Researcher: The target is an Lrp/AsnC ligand binding domain-containing protein from a Marine Group I thaumarchaeote, and the binder is a nanobody.

Target sequence: MNISYVLISCEVGAEKSILAELKSLESVKEVSGLFGGYDIIVKLEAMSEEEIKDIVVSKIRNLKKIRTIVVLTVKETQ

Starting binder sequence: QVQLVETGGGLVQAGGSLRLSCAASGNISSINVMGWFRQAPGKQRELVAAIFSVGTIFYADSVKGRFTISRDNTKGSVYLQMNSLKPEDTAVYYCAAFIERGIGDTDGYWGRGTQVTVSS

Modelled complex:
Amino acid sequence: MNISYVLISCEVGAEKSILAELKSLESVKEVSGLFGGYDIIVKLEAMSEEEIKDIVVSKIRNLKKIRTIVVLTVKETQ
Amino acid sequence: QVQLVETGGGLVQAGGSLRLSCAASGNISSINVMGWFRQAPGKQRELVAAIFSVGTIFYADSVKGRFTISRDNTKGSVYLQMNSLKPEDTAVYYCAAFIERGIGDTDGYWGRGTQVTVSS
Repeated sequence: MNISYVLISCEVGAEKSILAELKSLESVKEVSGLFGGYDIIVKLEAMSEEEIKDIVVSKIRNLKKIRTIVVLTVKETQ
Repeated sequence: QVQLVETGGGLVQAGGSLRLSCAASGNISSINVMGWFRQAPGKQRELVAAIFSVGTIFYADSVKGRFTISRDNTKGSVYLQMNSLKPEDTAVYYCAAFIERGIGDTDGYWGRGTQVTVSS
């Protein structure tokens, strides 16, 4: 299993809608609100880094009112 | 290229405190996120706390109220103050830094890790 943390900034007022969409995704394990320049952090877990990238590009990035996305890929070895 | 060096790990009694330090060198002006991850025996590496260049701070639920992440605004240094330590906090703690390259792409840099052991 591969893990990534995805940080999202969105338009004001879109947080609840985006949270609802994210929670419907099977690969989303945890979702939390943030304070500051980013609004949401999501923990993704999938079978591969390629699957995580596909989820980010095809399912998350395409949500309405997304401004920016940053992906923190977790490495298990050096 | 970013190089990260952790210090401050060790053995401590439950209820005690430790302060971890992470010194960054290299292309530090491009770093979007610095933070601490930990890996306990038999578990996956998990995010503990992160501080973002835009000022956002994140804590895992298991450490909220006990751990504090901070940053030296003149150096590329990040610190993790760990109070009220529990045996469950026993892990190798890794400093990490991430530089965004594009949508969905980041370069991640990791230190070697520092062992934290909390005895009862």

How does the starting design sit?

Modeller: The structures and binding outcomes are all computed predictions, not measurements. Numbering runs sequentially along each chain, without an antibody scheme. CDR2 covers the target's loop from Leu34 to Tyr38. CDR3 lies along the target strand containing Val70, Val71 and Leu72 and reaches helical Arg61. The framework meets both ends of the target chain, including Tyr5 and Val74.

Researcher: The first trial is Phe98Met, in CDR3, where the ring rests on the target's Leu72. Would binding suffer?

Modeller: Yes, it is predicted to suffer badly, and no reliable pose emerges. Flexible methionine probably cannot replace a broad, rigid ring against that leucine.

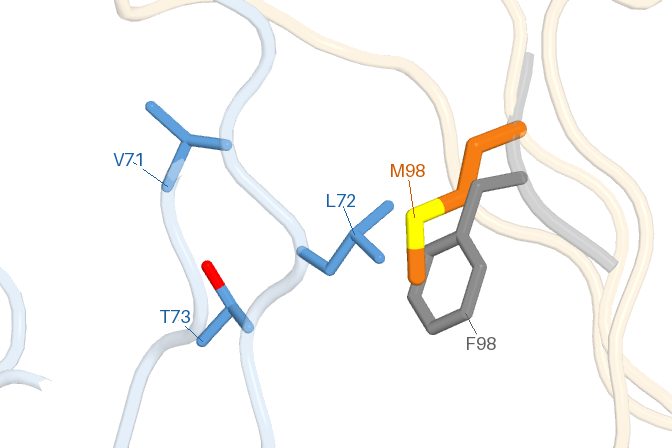
Phe98Met near target Val71, Leu72 and Thr73, with the old side chain gray, the new one orange and target residues blue. Throughout, dashed lines are the polar contacts of just the one model drawn; only those that persist from model to model count as bonds in the text.

Researcher: Thr56 in CDR2 touches the target's Leu34 and hydrogen bonds to its backbone at Phe35, Gly37 and Tyr38. What would you expect from Thr56Met?

Modeller: Expect much weaker binding, with no dependable placement of the binder. Methionine is longer and lacks the hydroxyl that likely anchors this target loop.

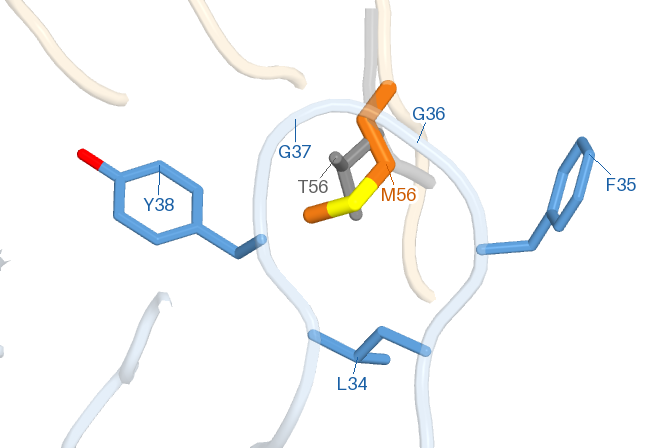
Thr56Met beside the target loop from Leu34 to Tyr38.

Researcher: In CDR3, Phe98 contacts target Leu72, Glu100 contacts Val70, Gly104 grazes Val71, and Thr106 hydrogen bonds to Val71's backbone. How does Phe98Lys/Glu100Gln/Gly104Leu/Thr106Gly fare?

Modeller: Far worse in the prediction, which settles on no convincing complex. Losing the ring at 98 is a plausible cause, given the methionine result, but these mutations cannot be judged separately.

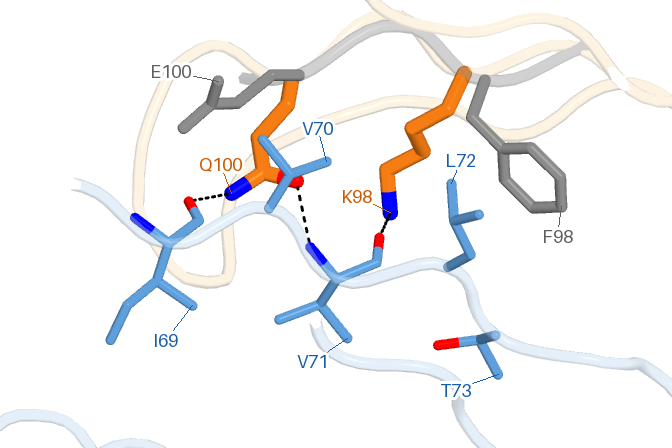
Glu100Gln and Phe98Lys along target residues Ile69 to Thr73.

Researcher: Does the binder do better with Thr106Leu alone, at the residue that hydrogen bonds to target Val71?

Modeller: No, predicted binding is worse. Leucine lies against the target's Val70 and Leu72 but loses the backbone bond, and the framework loses some bonds to target Glu76. Hydrophobic contact apparently does not compensate for a hydroxyl at this strand edge.

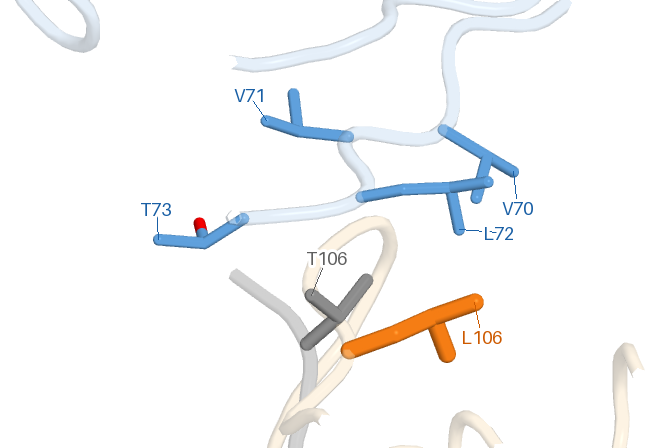
Thr106Leu beside target Val70, Val71, Leu72 and Thr73.

Researcher: What is the expected outcome of Phe98Trp, at the ring over target Leu72?

Modeller: Probably unchanged binding. Tryptophan keeps that contact and adds a hydrogen bond to the target's Thr73 backbone. The site seems to accept a larger aromatic, though the extra bond brings no clear gain. The starting sequence remains the working design.

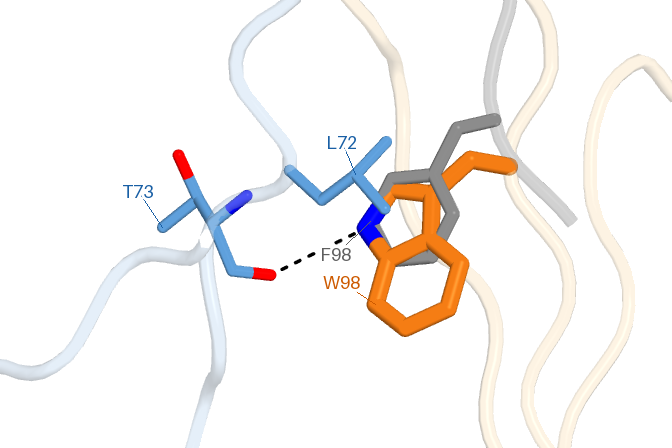
Phe98Trp next to target Leu72 and Thr73.

Researcher: Glu100 leans on the target's Val70. Would binding suffer with Glu100Lys?

Modeller: No, it is predicted to hold steady. Lysine hydrogen bonds to the target's Ile69 backbone instead. Tolerating a reversal suggests that charge matters little here. Glutamate stays.

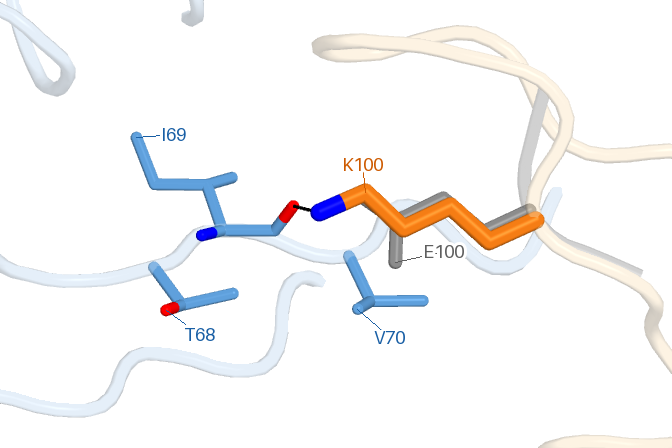
Glu100Lys near target Thr68, Ile69 and Val70.

Researcher: Val33 in CDR1 touches target Leu72. In CDR3, Ile103 touches target Arg61, Asp105 has no stable partner, and Thr106 bonds to target Val71. What would you expect from Val33Ala/Ile103Trp/Asp105Asn/Thr106Tyr?

Modeller: Expect far weaker binding, with no trustworthy pose. Replacing Thr106 was already unfavorable, and the new rings may crowd the interface, but no single mutation can be blamed.

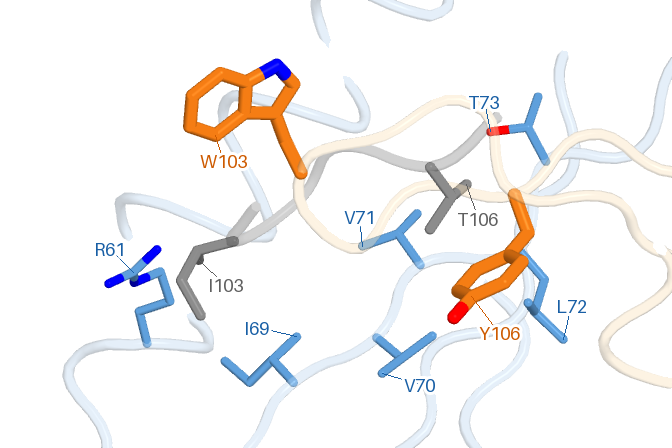
Thr106Tyr and Ile103Trp near target Arg61 and the stretch from Ile69 to Thr73.

Researcher: Ser29 in CDR1 and Gly108 in CDR3 make no lasting target contact. Val54 in CDR2 meets target Gly37 and Tyr38, and Glu100 meets Val70. How does Ser29Phe/Val54Asp/Glu100Gln/Gly108Asp compare with the working design?

Modeller: It is predicted to fare worse. Phe29 finds no partner, Gln100 adds a bond to the target's Ile69 backbone, and Asp108 forms a salt bridge with target Lys75. However, Asp54 loses target Gly37, and the binder's Thr56 lets go of Leu34 and Phe35. A loosened CDR2 may outweigh the additions.

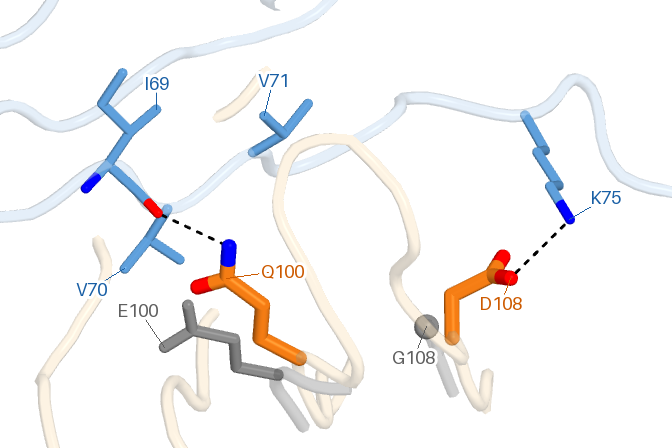
Glu100Gln and Gly108Asp with target Ile69, Val70, Val71 and Lys75.

Researcher: Asp105 has no steady contact with the target. Is binding better with Asp105Tyr?

Modeller: Yes, predicted binding is better, and this becomes the working design. Tyrosine settles against target Val71, and the binder's Gly104 gains a backbone hydrogen bond to that residue, although some framework contacts go. Trading an unpaired charge for a ring likely helps CDR3 lie against this hydrophobic surface.

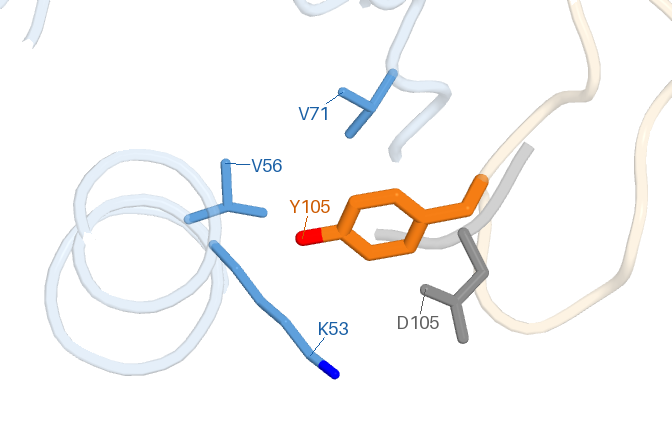
Asp105Tyr with target Lys53, Val56 and Val71.

Researcher: In CDR2, Ser53 has no regular partner and Phe58 covers target Leu34 and Ile41. Phe98 sits on target Leu72, while Gly108 remains free. What is the expected outcome of Ser53Thr/Phe58Tyr/Phe98Tyr/Gly108Asp?

Modeller: Probably improved binding, and all four are carried forward. Both tyrosines preserve the ring contacts, and Tyr98 adds a bond to the target's Thr73 backbone. Thr53 stays unengaged, and Asp108 only brushes target Thr73 and Lys75. The new bond may help, but tryptophan made it without benefit, so the credit stays with the group.

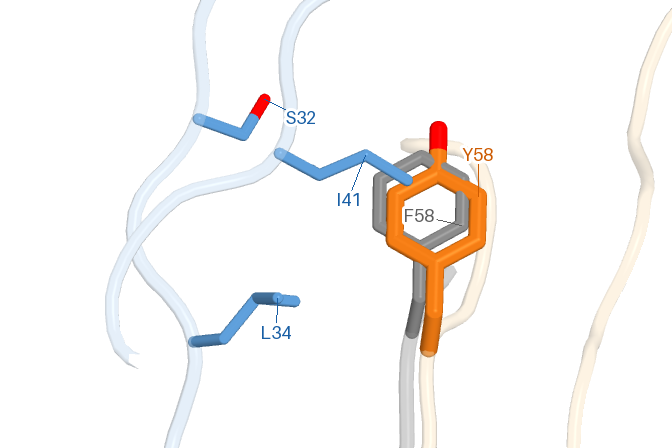
Phe58Tyr beside target Ser32, Leu34 and Ile41.

Researcher: Tyr58 covers target Leu34 and Ile41, Gly104 and Thr106 bond to the target's Val71 backbone, and Tyr105 now leans on target Lys53. Would binding suffer with Tyr58Trp/Gly104Met/Tyr105Gly/Thr106Ile?

Modeller: Yes, the predicted loss is large. Trp58 adds contact with target Tyr5 and a bond to Ser32, but Met104 and Gly105 have no steady partners, and Ile106 merely touches target Val70. Losing CDR3's backbone bonds and its ring at 105 probably dominates, leaving tryptophan's own effect unknown.

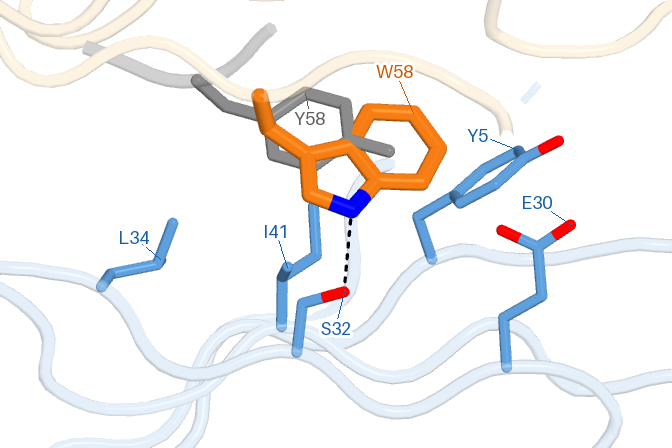
Tyr58Trp among target Tyr5, Glu30, Ser32, Leu34 and Ile41.

Researcher: Phe52 in CDR2 presses against the target's Leu7 and Tyr38. What would you expect from Phe52Ser?

Modeller: Expect stronger binding, so serine joins the working design. It still touches target Tyr38, while the binder's Val33 picks up Leu7 and its Val54 gains a backbone bond to target Gly37. Some framework contacts drop away. The ring may have been keeping CDR2 from seating closely.

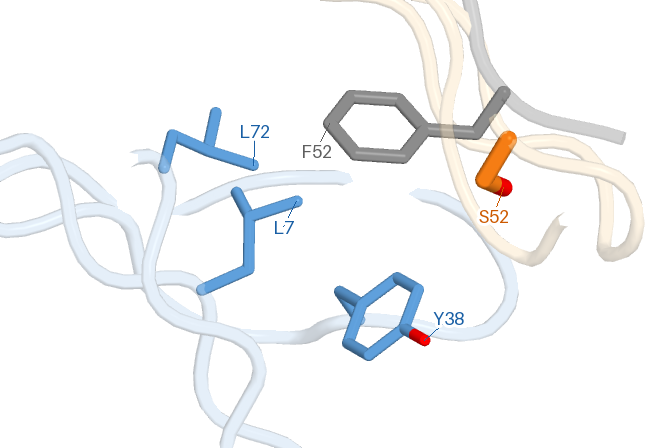
Phe52Ser near target Leu7, Tyr38 and Leu72.

Researcher: How does Tyr58Arg fare, at the ring lying over target Leu34 and Ile41?

Modeller: Much worse, by prediction. Arginine keeps Ile41 but loses Leu34, and the binder's Val54 loses its bond to target Gly37. A flexible, charged side chain likely covers this hydrophobic patch poorly.

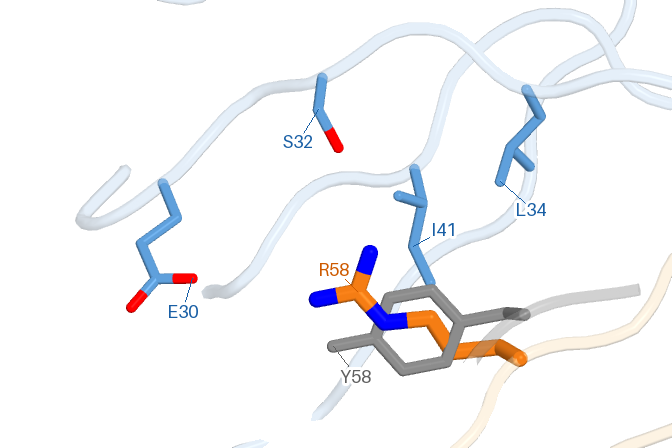
Tyr58Arg with target Glu30, Ser32, Leu34 and Ile41.

Researcher: Gly55 in CDR2 only skims target Phe35 and Gly36. Does Gly55Ala bind better?

Modeller: No, predicted binding is about the same. Alanine skims the same residues, so its methyl seems to fit without contributing. Glycine stays.

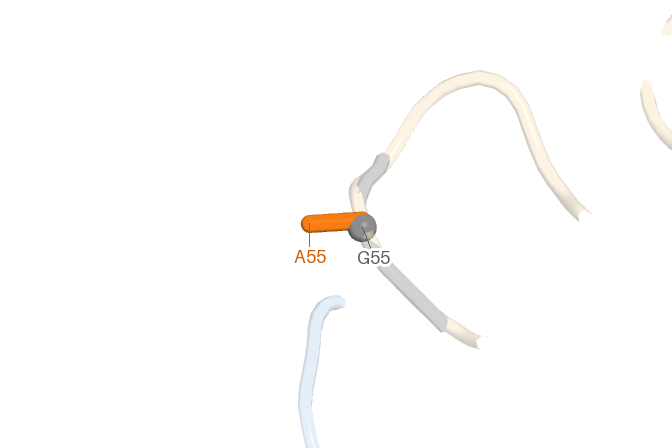
Gly55Ala, with no target residue close enough to be drawn.

Researcher: Ser52 touches target Tyr38. Tyr98 contacts target Leu72 and Thr73, bonding to the latter. Ile103 contacts target Arg61, Thr68 and Ile69, and Tyr105 now rests on target Val57 and Arg61. What is the expected outcome of Ser52Leu/Tyr98Phe/Ile103Leu/Tyr105Asp?

Modeller: Probably much diminished binding. On the target, Leu52 reaches Leu7 instead of Tyr38, Phe98 loses Thr73, Leu103 keeps only Arg61, and Asp105 trades its packing for a salt bridge with Lys53. The binder's Val54 also releases target Gly37. Bulk at 52 and aspartate at 105 both run against earlier gains, so they are plausible causes.

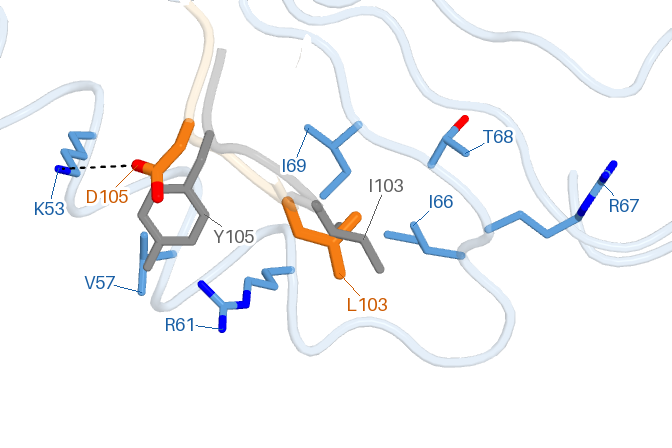
Ile103Leu and Tyr105Asp near target Lys53, Val57, Arg61, Thr68 and Ile69.

Researcher: Asp108 makes only glancing contact with target Thr73 and Lys75. Would binding suffer with Asp108Tyr?

Modeller: No, it is expected to hold steady. Tyrosine rests on target Thr73 and hydrogen bonds to target Glu49, and the contacts do not explain why that brings no gain. Aspartate is retained.

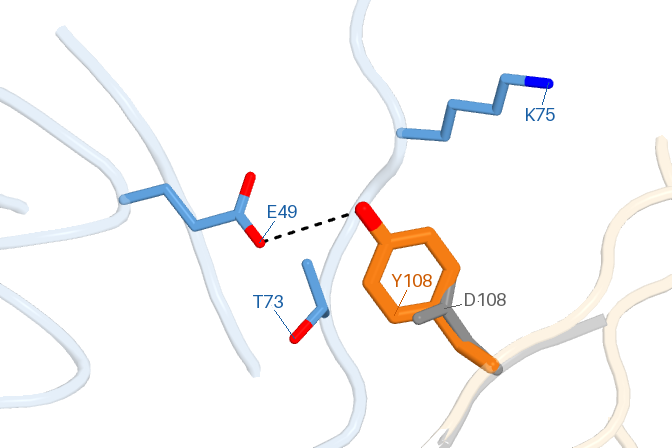
Asp108Tyr beside target Glu49, Thr73 and Lys75.

Researcher: Tyr58 covers target Leu34 and Ile41, Tyr98 meets Leu72 and Thr73, Ile103 meets Arg61, Thr68 and Ile69, and Tyr105 meets Val57 and Arg61. What would you expect from Tyr58Phe/Tyr98Phe/Ile103Leu/Tyr105Asp?

Modeller: Expect weaker binding. Phe58 keeps its contacts, but Phe98 loses target Thr73, Leu103 touches only Arg61, and Asp105 has no steady partner. The binder's Gly104 also loses the backbone bond it now makes to target Ile69. CDR3 probably grips less well. The drop is smaller than when these CDR3 mutations came with Ser52Leu, which fits a preference for serine there, though position 58 differs too.

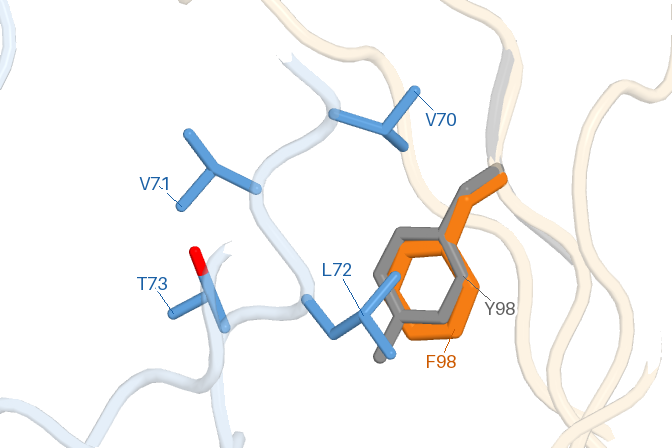
Tyr98Phe along target Val70, Val71, Leu72 and Thr73.

Researcher: Which design is best overall?

Modeller: The one carrying Phe52Ser/Ser53Thr/Phe58Tyr/Phe98Tyr/Asp105Tyr/Gly108Asp. It is predicted to bind far better than the start, with a confidently modelled interface.

Final binder sequence: QVQLVETGGGLVQAGGSLRLSCAASGNISSINVMGWFRQAPGKQRELVAAISTVGTIYYADSVKGRFTISRDNTKGSVYLQMNSLKPEDTAVYYCAAYIERGIGYTDDYWGRGTQVTVSS

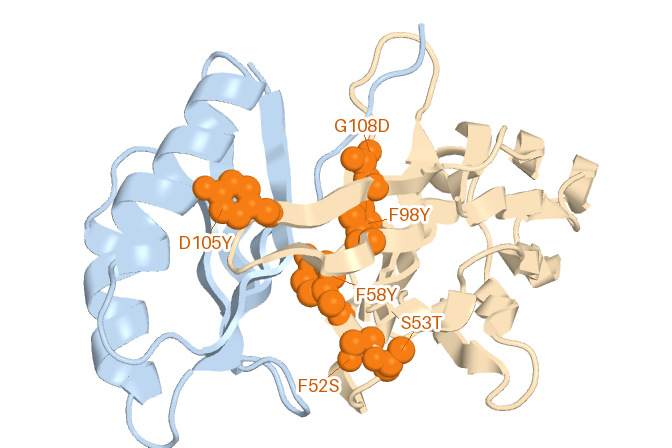
The whole final complex, with the target pale blue, the binder pale orange and side chains that differ from the start shown as orange spheres.

Researcher: What does this target want from a binder?

Modeller: The predictions favor hydrophobic cover combined with hydrogen bonds to exposed target backbone. In CDR2, that means a small serine at 52, threonine at 56 to hold the target's Phe35 to Tyr38 loop, and an aromatic at 58 over target Leu34 and Ile41. In CDR3, they favor an aromatic at 98 on target Leu72, tyrosine at 105 near the target helix, and threonine at 106 for the target's Val71 backbone. The binder's Val33, Val54, Ile103 and Gly104 look worth keeping, though none was changed alone. Its framework residues Phe37, Arg45, Leu47 and Trp110, never varied, complete the interface around target Tyr5, Val74 and Lys75.

Binder positions 55, 100 and 108 tolerate the single swaps tried. The predictions argue against replacing the anchoring threonines with hydrophobic residues, exchanging the rings at 58 or 98 for flexible chains, or restoring bulk at 52 or aspartate at 105. They also give little reason to chase salt bridges, since those to target Lys53 and Lys75 appear in designs that lose their hold elsewhere.